Researcher: The binder, an antibody Fv, covers a patch of helices and adjoining loops on ClpS, the ATP-dependent Clp protease adapter protein from Actinomycetes.

The target sequence is MTAESAPGTRSQAQVLERPQTTRRWCTVVHDDPVNTMSYVTWVFRSYFGFSKAVARARMLEVHTRGRAVVSRGARERMEVDVAAMHSYGLRATLEPLGADGEPGSDPAGAGA

The starting design is VH: QITLKESGPTLVKPTQTLTLTCTVSGFSLTEYRVHWIRQPPGKALEWLGVITLRGRTAYNAAFMSRLTITKDNSKNQVVLTMNNMDPVDTATYYCARDDFFSDYFEYWGQGTLVTVSS VL: DIQMTQSPSSLSASVGDRVTITCKASQDIDEALAWYQQKPGKAPKLLIYDASSRHTGVPDRFSGSGYGTDFTFTISSLQPEDIATYFCQQHFLRYLTFGQGTKLEIK

The predicted pose of the binder on its target:
């Protein structure tokens, strides 16, 4: 939107017109005894385009902590990612993000 | 020093149940998973199964109806139980540890030959 | 499950020779392949993982390459202590599978 210095509504509204009130979500992959480290790493590289190092780090987090966040964003995009993980045979859930940007924490309105 | 050692009977009769114990040292069963792998004489290695750090198991489908893997973290022991033994089950049995969930095996026990015959 | 087929099944070579062993997977396994050395009466010893990564302490003469379904293991200059059987193993899918082995002898 055009810059406007006057107390007004139009310039603020146009630049900020796309309100970002949508809660952020994430895709969480869970540990399972069926899938190997190599396979999970390959899925993360192939689908998310992660570097080998990043994909391995996420895979190790799944294994050692039981779960890892593999993507964050708008709900609709995360639903696509969760479905993709399921198509590869991985256990995955759609989870809302808390104030700290992690699942399972306080909602953004409570985050202090 | 990381070690694994298999112990148990070296001779069993057909239909009997085999129980082998893998005693580990130098690492914790709460941090690493342990696999059982066997090798029939002159043949390829066969992966039997794994018990994870949290006690979950996965088994080779060819054996899963007669195979159980358990562990006791405080005793550093992983136990293989295999029911209804048959002469074709004659093999050297190994326990092995993979590294960082790699599914390839840096550490192996010495193996124990189990012969199944009348 | 994934079948692993090695070639040759046995091989005889002289000290100093370059030795090549191949392993084929029945499906694409990316680079998830390990190579082991096994001497008579002993447990396997890990040499290579992820197709080409040499395990710690393994001499430089041992190497691996490949991707997908076709993998190669090479000993660049055969030594007397390299008499053993060599196995590949896929580590891509849970039901881990091994090649039948290649018996290497010195002539």
């Amino acid at each position: 939107m055009t810059a406007e210095s006057a107390p007004g509504t139009r310039s603020q509204a146009q630049v900020l017109e796309r309100p970002q009130t949508t809660r952020r979500w994430c895709t969480v992959v869970h540990d399972d005894p069926v899938n190997t480290m190599s396979y999970v790493t390959w899925v993360f590289r192939s689908y998310f385009g992660f570097s080998k190092a990043v994909a391995r780090a996420r895979m190790l987090e799944v294994h050692t902590r039981g779960r890892a966040v593999v993507s964050r964003g708008a709900r609709e995009r995360m639903e696509v990612d969760v479905a993709a993980m399921h198509s590869y045979g991985l256990r995955a859930t759609l989870e809302p993000l808390g104030a700290d940007g992690e699942p399972g924490s306080d909602p953004a309105g409570a985050g202090a | 020093q990381i070690t694994l050692k298999e112990s148990g009977p070296t001779l069993v009769k057909p239909t009997q149940t085999l129980t082998l114990t893998c005693t580990v040292s130098g690492f914790s069963l709460t941090e690493y998973r342990v696999h059982w792998i066997r090798q029939p004489p002159g043949k390829a290695l066969e992966w039997l199964g794994v018990i994870t750090l949290r006690g979950r198991t996965a088994y080779n489908a060819a054996f899963m109806s007669r195979l159980t893997i358990t562990k006791d973290n405080s005793k550093n022991q992983v136990v293989l139980t295999m029911n209804n033994m048959d002469p074709v089950d004659t093999a050297t049995y190994y326990c092995a540890r993979d590294d960082f969930f790699s599914d390839y095996f840096e550490y192996w026990g010495q193996g124990t030959l189990v012969t199944v015959s009348s | 499950d994934i079948q692993m087929t090695q070639s040759p099944s046995s091989l005889s070579a002289s000290v100093g020779d370059r030795v090549t062993i191949t392993c084929k997977a029945s499906q694409d396994i990316d680079e998830a392949l390990a190579w082991y050395q096994q001497k008579p009466g002993k447990a396997p010893k890990l040499l290579i993982y992820d197709a080409s990564s040499r395990h710690t302490g393994v001499p430089d003469r041992f190497s691996g390459s490949g991707y997908g379904t076709d993998f190669t293991f090479t000993i660049s200059s055969l030594q007397p202590e390299d008499i053993a059987t060599y196995f590949c193993q896929q580590h891509f899918l849970r039901y881990l599978t091994f090649g039948q082995g290649t018996k290497l002898e010195i002539k």

How does the antibody sit on that surface?

Modeller: The heavy chain covers the target's loop at D31 and P33 and the helix end at H63 and T64. The light chain lies against target S38, Y39 and W42, and both chains reach T36. Numbering is sequential along each chain and follows no antibody scheme. Every structure here is computed rather than measured, as is every gain, loss or tie.

Researcher: What happens with heavy-chain F101S and light-chain R94Q together?

Modeller: Heavy-chain F101 rests against target H63 and T64, while light-chain R94 touches target V34 and hydrogen-bonds to the P33 backbone. Predicted affinity rises, and this candidate becomes the working design. The serine hydrogen-bonds to target R56, and the glutamine lies against V34 and T36. Heavy-chain R33 now reaches target H63, and heavy-chain F100 reaches L60 and T64, although light-chain D30 loses its salt bridge to target R45. The smaller serine may make room for its neighbours, but neither change can be credited alone.

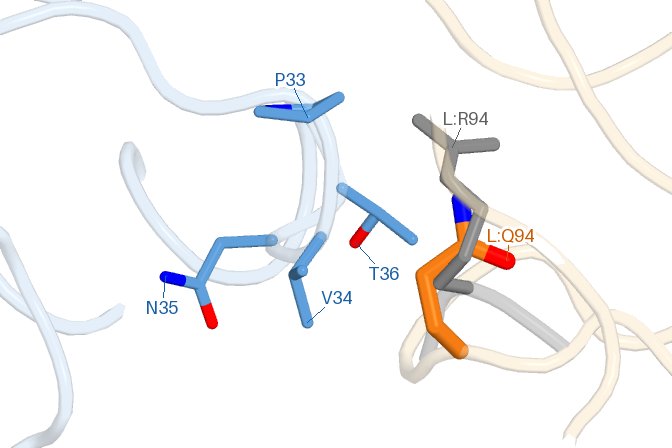
Light-chain R94Q is shown beside target P33, V34, N35 and T36, with the old side chain gray, the new one orange and target residues blue. Each close-up shows one of several predicted models, with close polar atoms joined by dashes; the discussion ignores those that don't recur across predictions.

Researcher: And heavy-chain D103L?

Modeller: That aspartate sits against target T36 and hydrogen-bonds to the M37 backbone. The change is predicted to destabilize the complex severely, so the aspartate stays. No reliable pose emerges, but leucine cannot accept a hydrogen bond from a backbone amide, which may explain the loss.

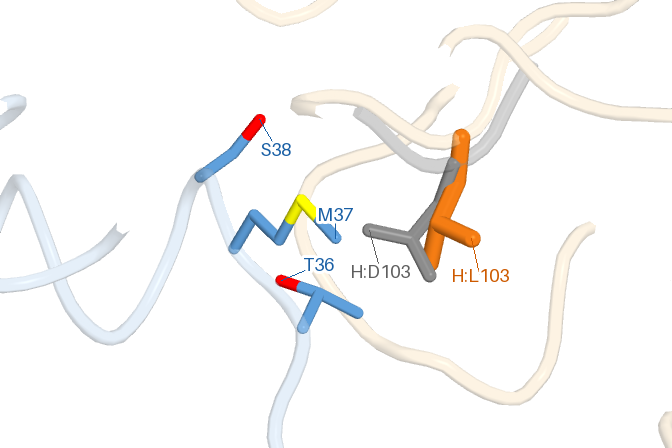
Heavy-chain D103L is shown with target T36, M37 and S38.

Researcher: What about heavy-chain R56P?

Modeller: This arginine touches target P33 and lies near target R91, another positive charge. The candidate is expected to be a stronger binder and becomes the working design. Proline keeps the P33 contact, heavy-chain R54 settles against target D31 and G66, and light-chain D30 regains its salt bridge. Relief of charge repulsion is a likely reason, perhaps helped by a stiffer loop.

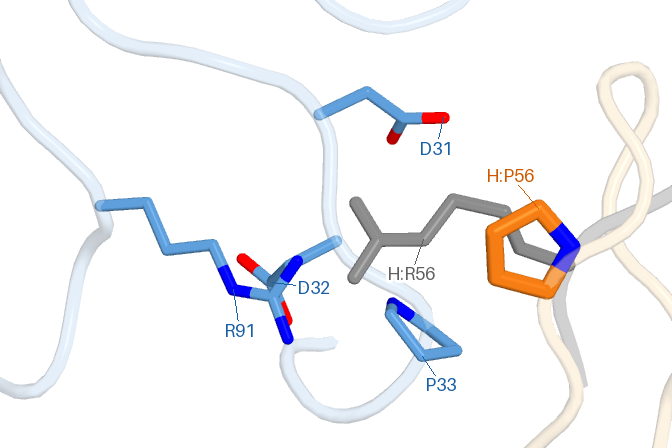
Heavy-chain R56P appears beside target D31, D32, P33 and R91.

Researcher: How do heavy-chain S101T and light-chain H91Y fare?

Modeller: The serine hydrogen-bonds to target R56, and the histidine bonds to target S38 through both backbone and side chain. Predicted affinity is about level, and neither change is kept. Threonine retains the bond and adds packing against target R56 and L60. The tyrosine's backbone bonds to target T36 instead of S38, and heavy-chain S102 also loses its bond to S38. Gains and losses may cancel.

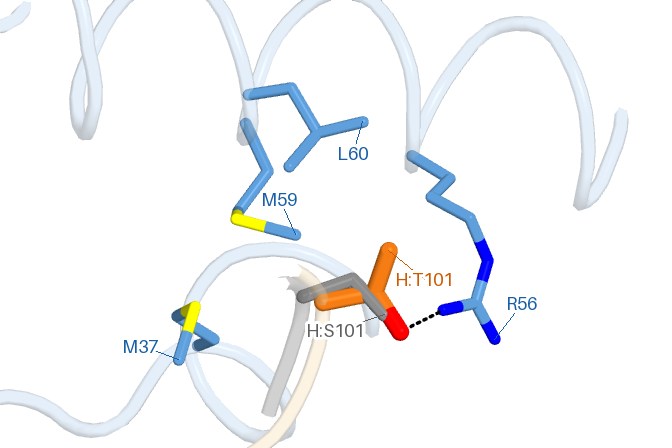
Heavy-chain S101T is drawn with target M37, R56, M59 and L60.

Researcher: What does heavy-chain D103N do?

Modeller: It replaces the aspartate that holds target T36 and the M37 backbone. Predicted affinity falls sharply, and the change is dropped. Asparagine only grazes T36. Heavy-chain S101 picks up a backbone bond to M37, but heavy-chain R33 and R54 lose contacts with target H63. Since asparagine is nearly the same size and leucine also fares badly, the negative charge probably matters: it suits the exposed amides at the start of a helix.

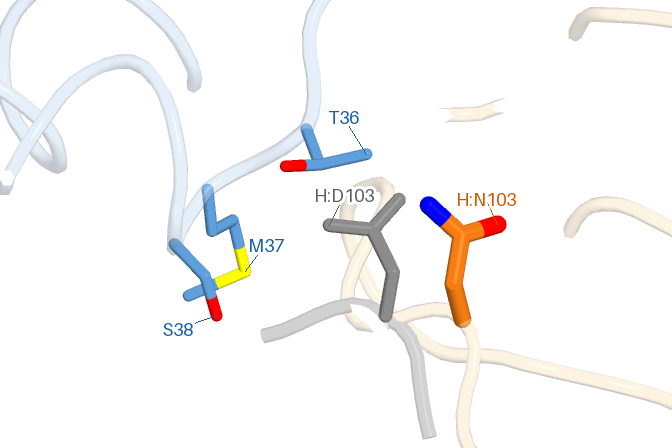
Heavy-chain D103N appears with target T36, M37 and S38.

Researcher: Suppose heavy-chain D99Y comes with light-chain F92S?

Modeller: The aspartate hardly reaches target M37, whereas the phenylalanine lies across target S38, Y39 and W42 and bonds through its backbone to T36. This candidate is expected to be a much weaker binder and is set aside. It has no dependable pose. Losing the ring could strip away packing, or the tyrosine could crowd its loop, and the two effects cannot be separated.

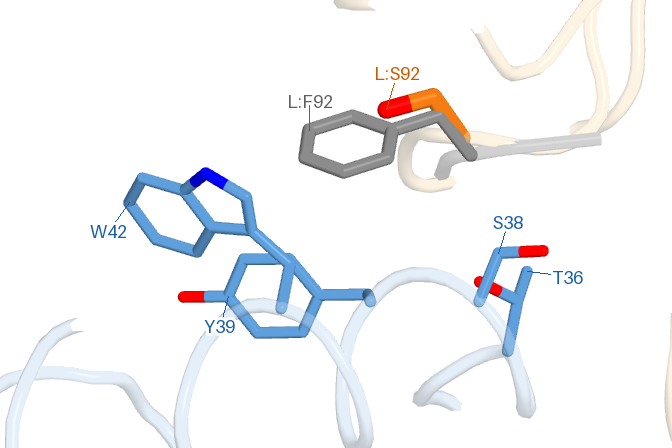
Light-chain F92S is laid onto the earlier design's pose, beside target T36, S38, Y39 and W42.

Researcher: And heavy-chain R33M?

Modeller: The arginine leans on target H63. Methionine is predicted to destabilize the complex greatly, so arginine remains. The new side chain merely brushes target M37, while heavy-chain S102 and light-chain F92 lose contacts with target S38, and heavy-chain R54 loses packing against D31. Such scattered losses suggest that the arginine helps position several loops.

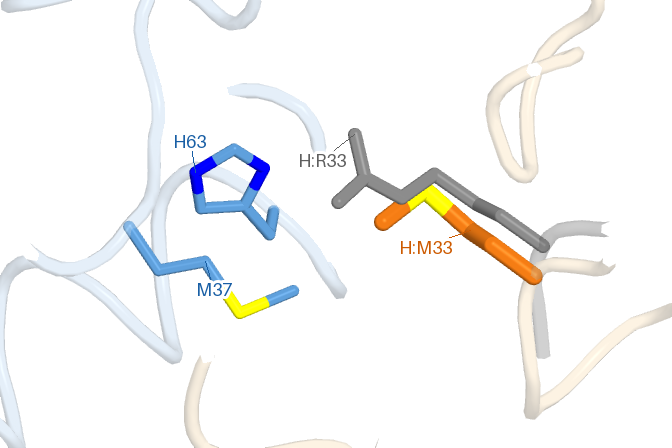
Heavy-chain R33M is shown near target M37 and H63.

Researcher: How about heavy-chain R54Y?

Modeller: This arginine forms a salt bridge with target D31, touches G66 and hydrogen-bonds to the H63 backbone. Predicted affinity falls, leaving the working design as it is. Tyrosine still touches G66 and bonds to the backbone of target T64, R65 and G66, but those neutral bonds apparently cannot replace the charge pair.

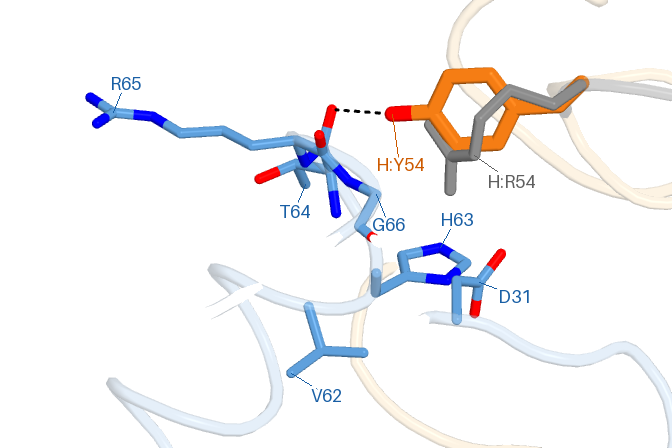
Heavy-chain R54Y is drawn among target D31, V62, H63, T64, R65 and G66.

Researcher: What comes of heavy-chain S102L with light-chain Q94Y?

Modeller: The serine hydrogen-bonds to target S38, and the glutamine contacts target V34 and T36. The pair is predicted to destabilize the complex and is not kept. Leucine meets target S38 and R56, and tyrosine spreads over V34, N35 and T36. However, the serine's bond is gone, as is the one from heavy-chain S101 to target R56. Added bulk may be a poor trade for polar contacts, though either change could be responsible.

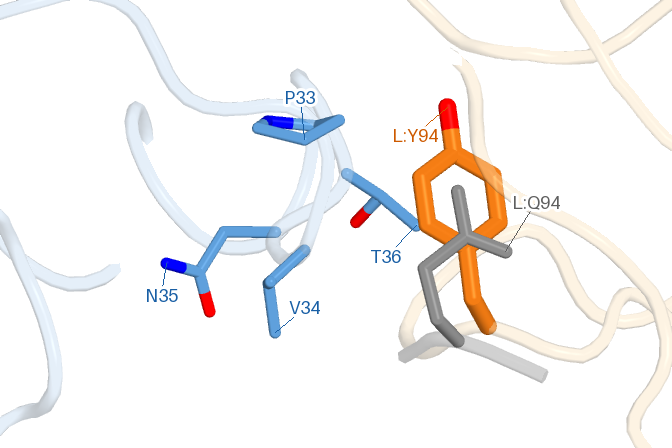
Light-chain Q94Y appears alongside target P33, V34, N35 and T36.

Researcher: And light-chain Q94D alone?

Modeller: Again the glutamine starts against target V34 and T36. Predicted affinity falls steeply, so glutamine stays. Aspartate touches only V34, and heavy-chain R54 loses packing against target D31 and G66. A short, charged side chain is probably costly to strip of water beside a hydrophobic valine.

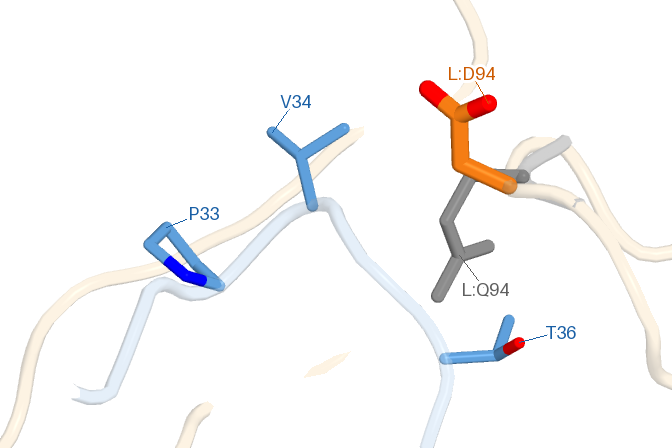
Light-chain Q94D is shown with target P33, V34 and T36.

Researcher: What about light-chain Y95P?

Modeller: The tyrosine has no consistent contact with the target. The change is predicted to stabilize the complex and joins the working design. Proline has no consistent contact either, but light-chain Q94 trades its packing against target T36 for a hydrogen bond to the P33 backbone, and heavy-chain A58 reaches target V34. Proline restricts the backbone, so it may hold the loop in a shape that fits.

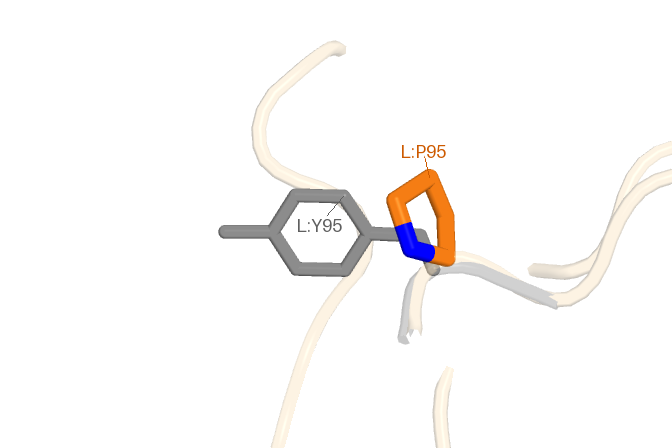
Light-chain Y95P is shown with no target residue near enough to draw.

Researcher: How do heavy-chain P56I and light-chain D30E compare with that?

Modeller: The proline rests on target P33, and the aspartate touches target W42 while pairing with R45. A far weaker binder is expected, and both changes are dropped. The new residues keep those contacts, and heavy-chain S101 even gains a backbone bond to target R56, so the contacts do not explain the result.

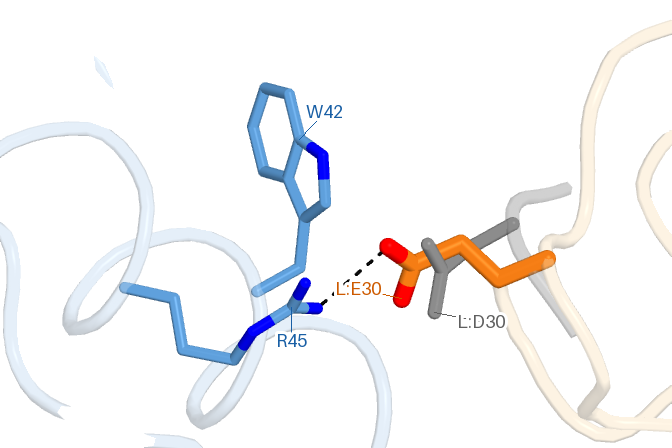
Light-chain D30E is drawn beside target W42 and R45.

Researcher: And heavy-chain R33Q with heavy-chain S101A?

Modeller: The arginine contacts target H63, while the serine by now only skims target M37, M59 and L60. Predicted affinity falls, and the working design stands. Glutamine scarcely reaches H63, though the alanine and heavy-chain F100 now touch it. The alanine's backbone bonds to that of M37, but heavy-chain D103 loses its own bond there, and heavy-chain S102 loses its bond to target S38. As with methionine, removing the arginine may unsettle nearby loops, but this pair does not isolate that effect.

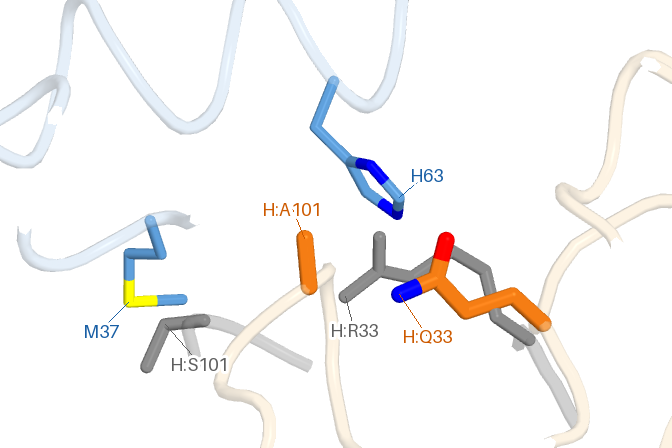
Heavy-chain S101A and R33Q appear near target M37 and H63, with the old binder laid onto the new pose.

Researcher: What does light-chain F92L do?

Modeller: The phenylalanine spans target S38, Y39 and W42, with its backbone bonded to T36. Leucine is predicted to destabilize the complex badly and is not adopted. It keeps all of those contacts except W42, which suggests that a smaller hydrophobic group cannot stand in for the ring.

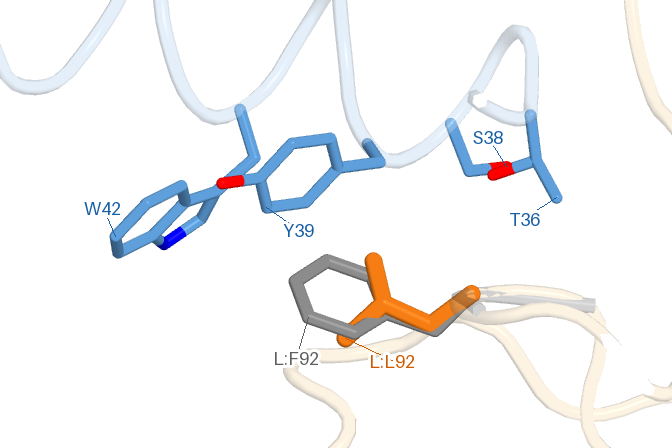
Light-chain F92L is shown against target T36, S38, Y39 and W42.

Researcher: And light-chain F92K?

Modeller: It replaces the same ring over target S38, Y39 and W42. Predicted affinity falls a long way, so phenylalanine remains. Lysine keeps those contacts and the backbone bond, but light-chain D30 loses its hold on target W42 and R45. Reaching W42 therefore seems insufficient without a flat aromatic face, and the positive charge may also disturb the nearby salt bridge.

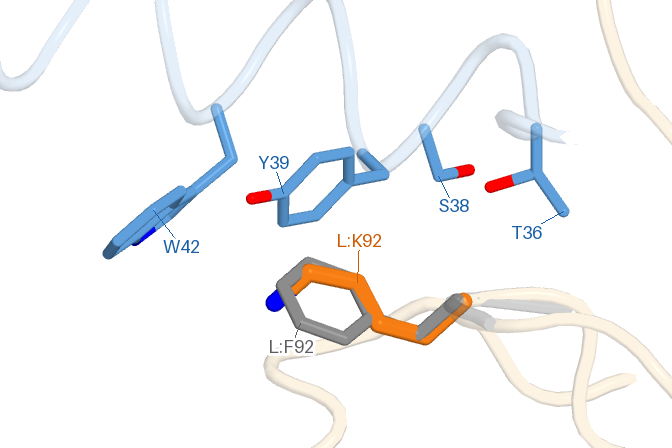
Light-chain F92K appears with target T36, S38, Y39 and W42.

Researcher: What about heavy-chain S101I with light-chain F92I?

Modeller: The serine lightly brushes target M37, M59 and L60, and the phenylalanine covers target S38, Y39 and W42. This candidate is expected to be a much weaker binder and is not kept. Heavy-chain I101 meets L60, and light-chain D50 gains a salt bridge to target R56, but light-chain I92 misses W42. The resemblance to light-chain F92L points to the lost ring, although the heavy-chain change may contribute.

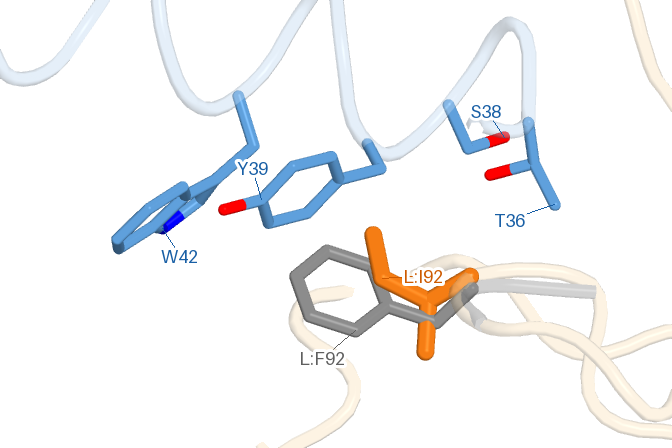
Light-chain F92I is drawn with target T36, S38, Y39 and W42.

Researcher: Which design comes out best overall?

Modeller: It is the one carrying heavy-chain R56P and F101S with light-chain R94Q and Y95P. It is expected to be a far stronger binder than the start, and its interface is modelled with confidence.

Its sequence is VH: QITLKESGPTLVKPTQTLTLTCTVSGFSLTEYRVHWIRQPPGKALEWLGVITLRGPTAYNAAFMSRLTITKDNSKNQVVLTMNNMDPVDTATYYCARDDFSSDYFEYWGQGTLVTVSS VL: DIQMTQSPSSLSASVGDRVTITCKASQDIDEALAWYQQKPGKAPKLLIYDASSRHTGVPDRFSGSGYGTDFTFTISSLQPEDIATYFCQQHFLQPLTFGQGTKLEIK

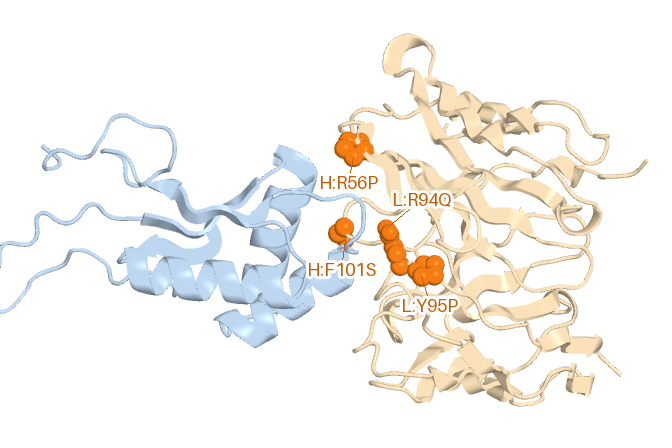
The whole final complex is shown with the target pale blue, the binder pale orange and the side chains that differ from the start as orange spheres.

Researcher: So what does this target want from a binder?

Modeller: The predictions favor an aromatic ring at light-chain 92, over target S38, Y39 and W42, and an aspartate at heavy-chain 103, against the backbone of target M37. They also favor arginine at heavy-chain 33, beside target H63, and at heavy-chain 54, paired with target D31.

Around those anchors, they favor proline at heavy-chain 56, against target P33, and at light-chain 95, where it probably shapes the loop. Small polar residues at heavy-chain 101 and 102, glutamine at light-chain 94 and aspartate at light-chain 30 also appear suitable, though that evidence comes mostly from paired changes.

They argue against a positive charge near target R91, an aspartate beside target V34, a neutral residue at heavy-chain 103 and a non-aromatic one at light-chain 92. They also discourage giving up a salt bridge or hydrogen bond merely to touch more of the surface.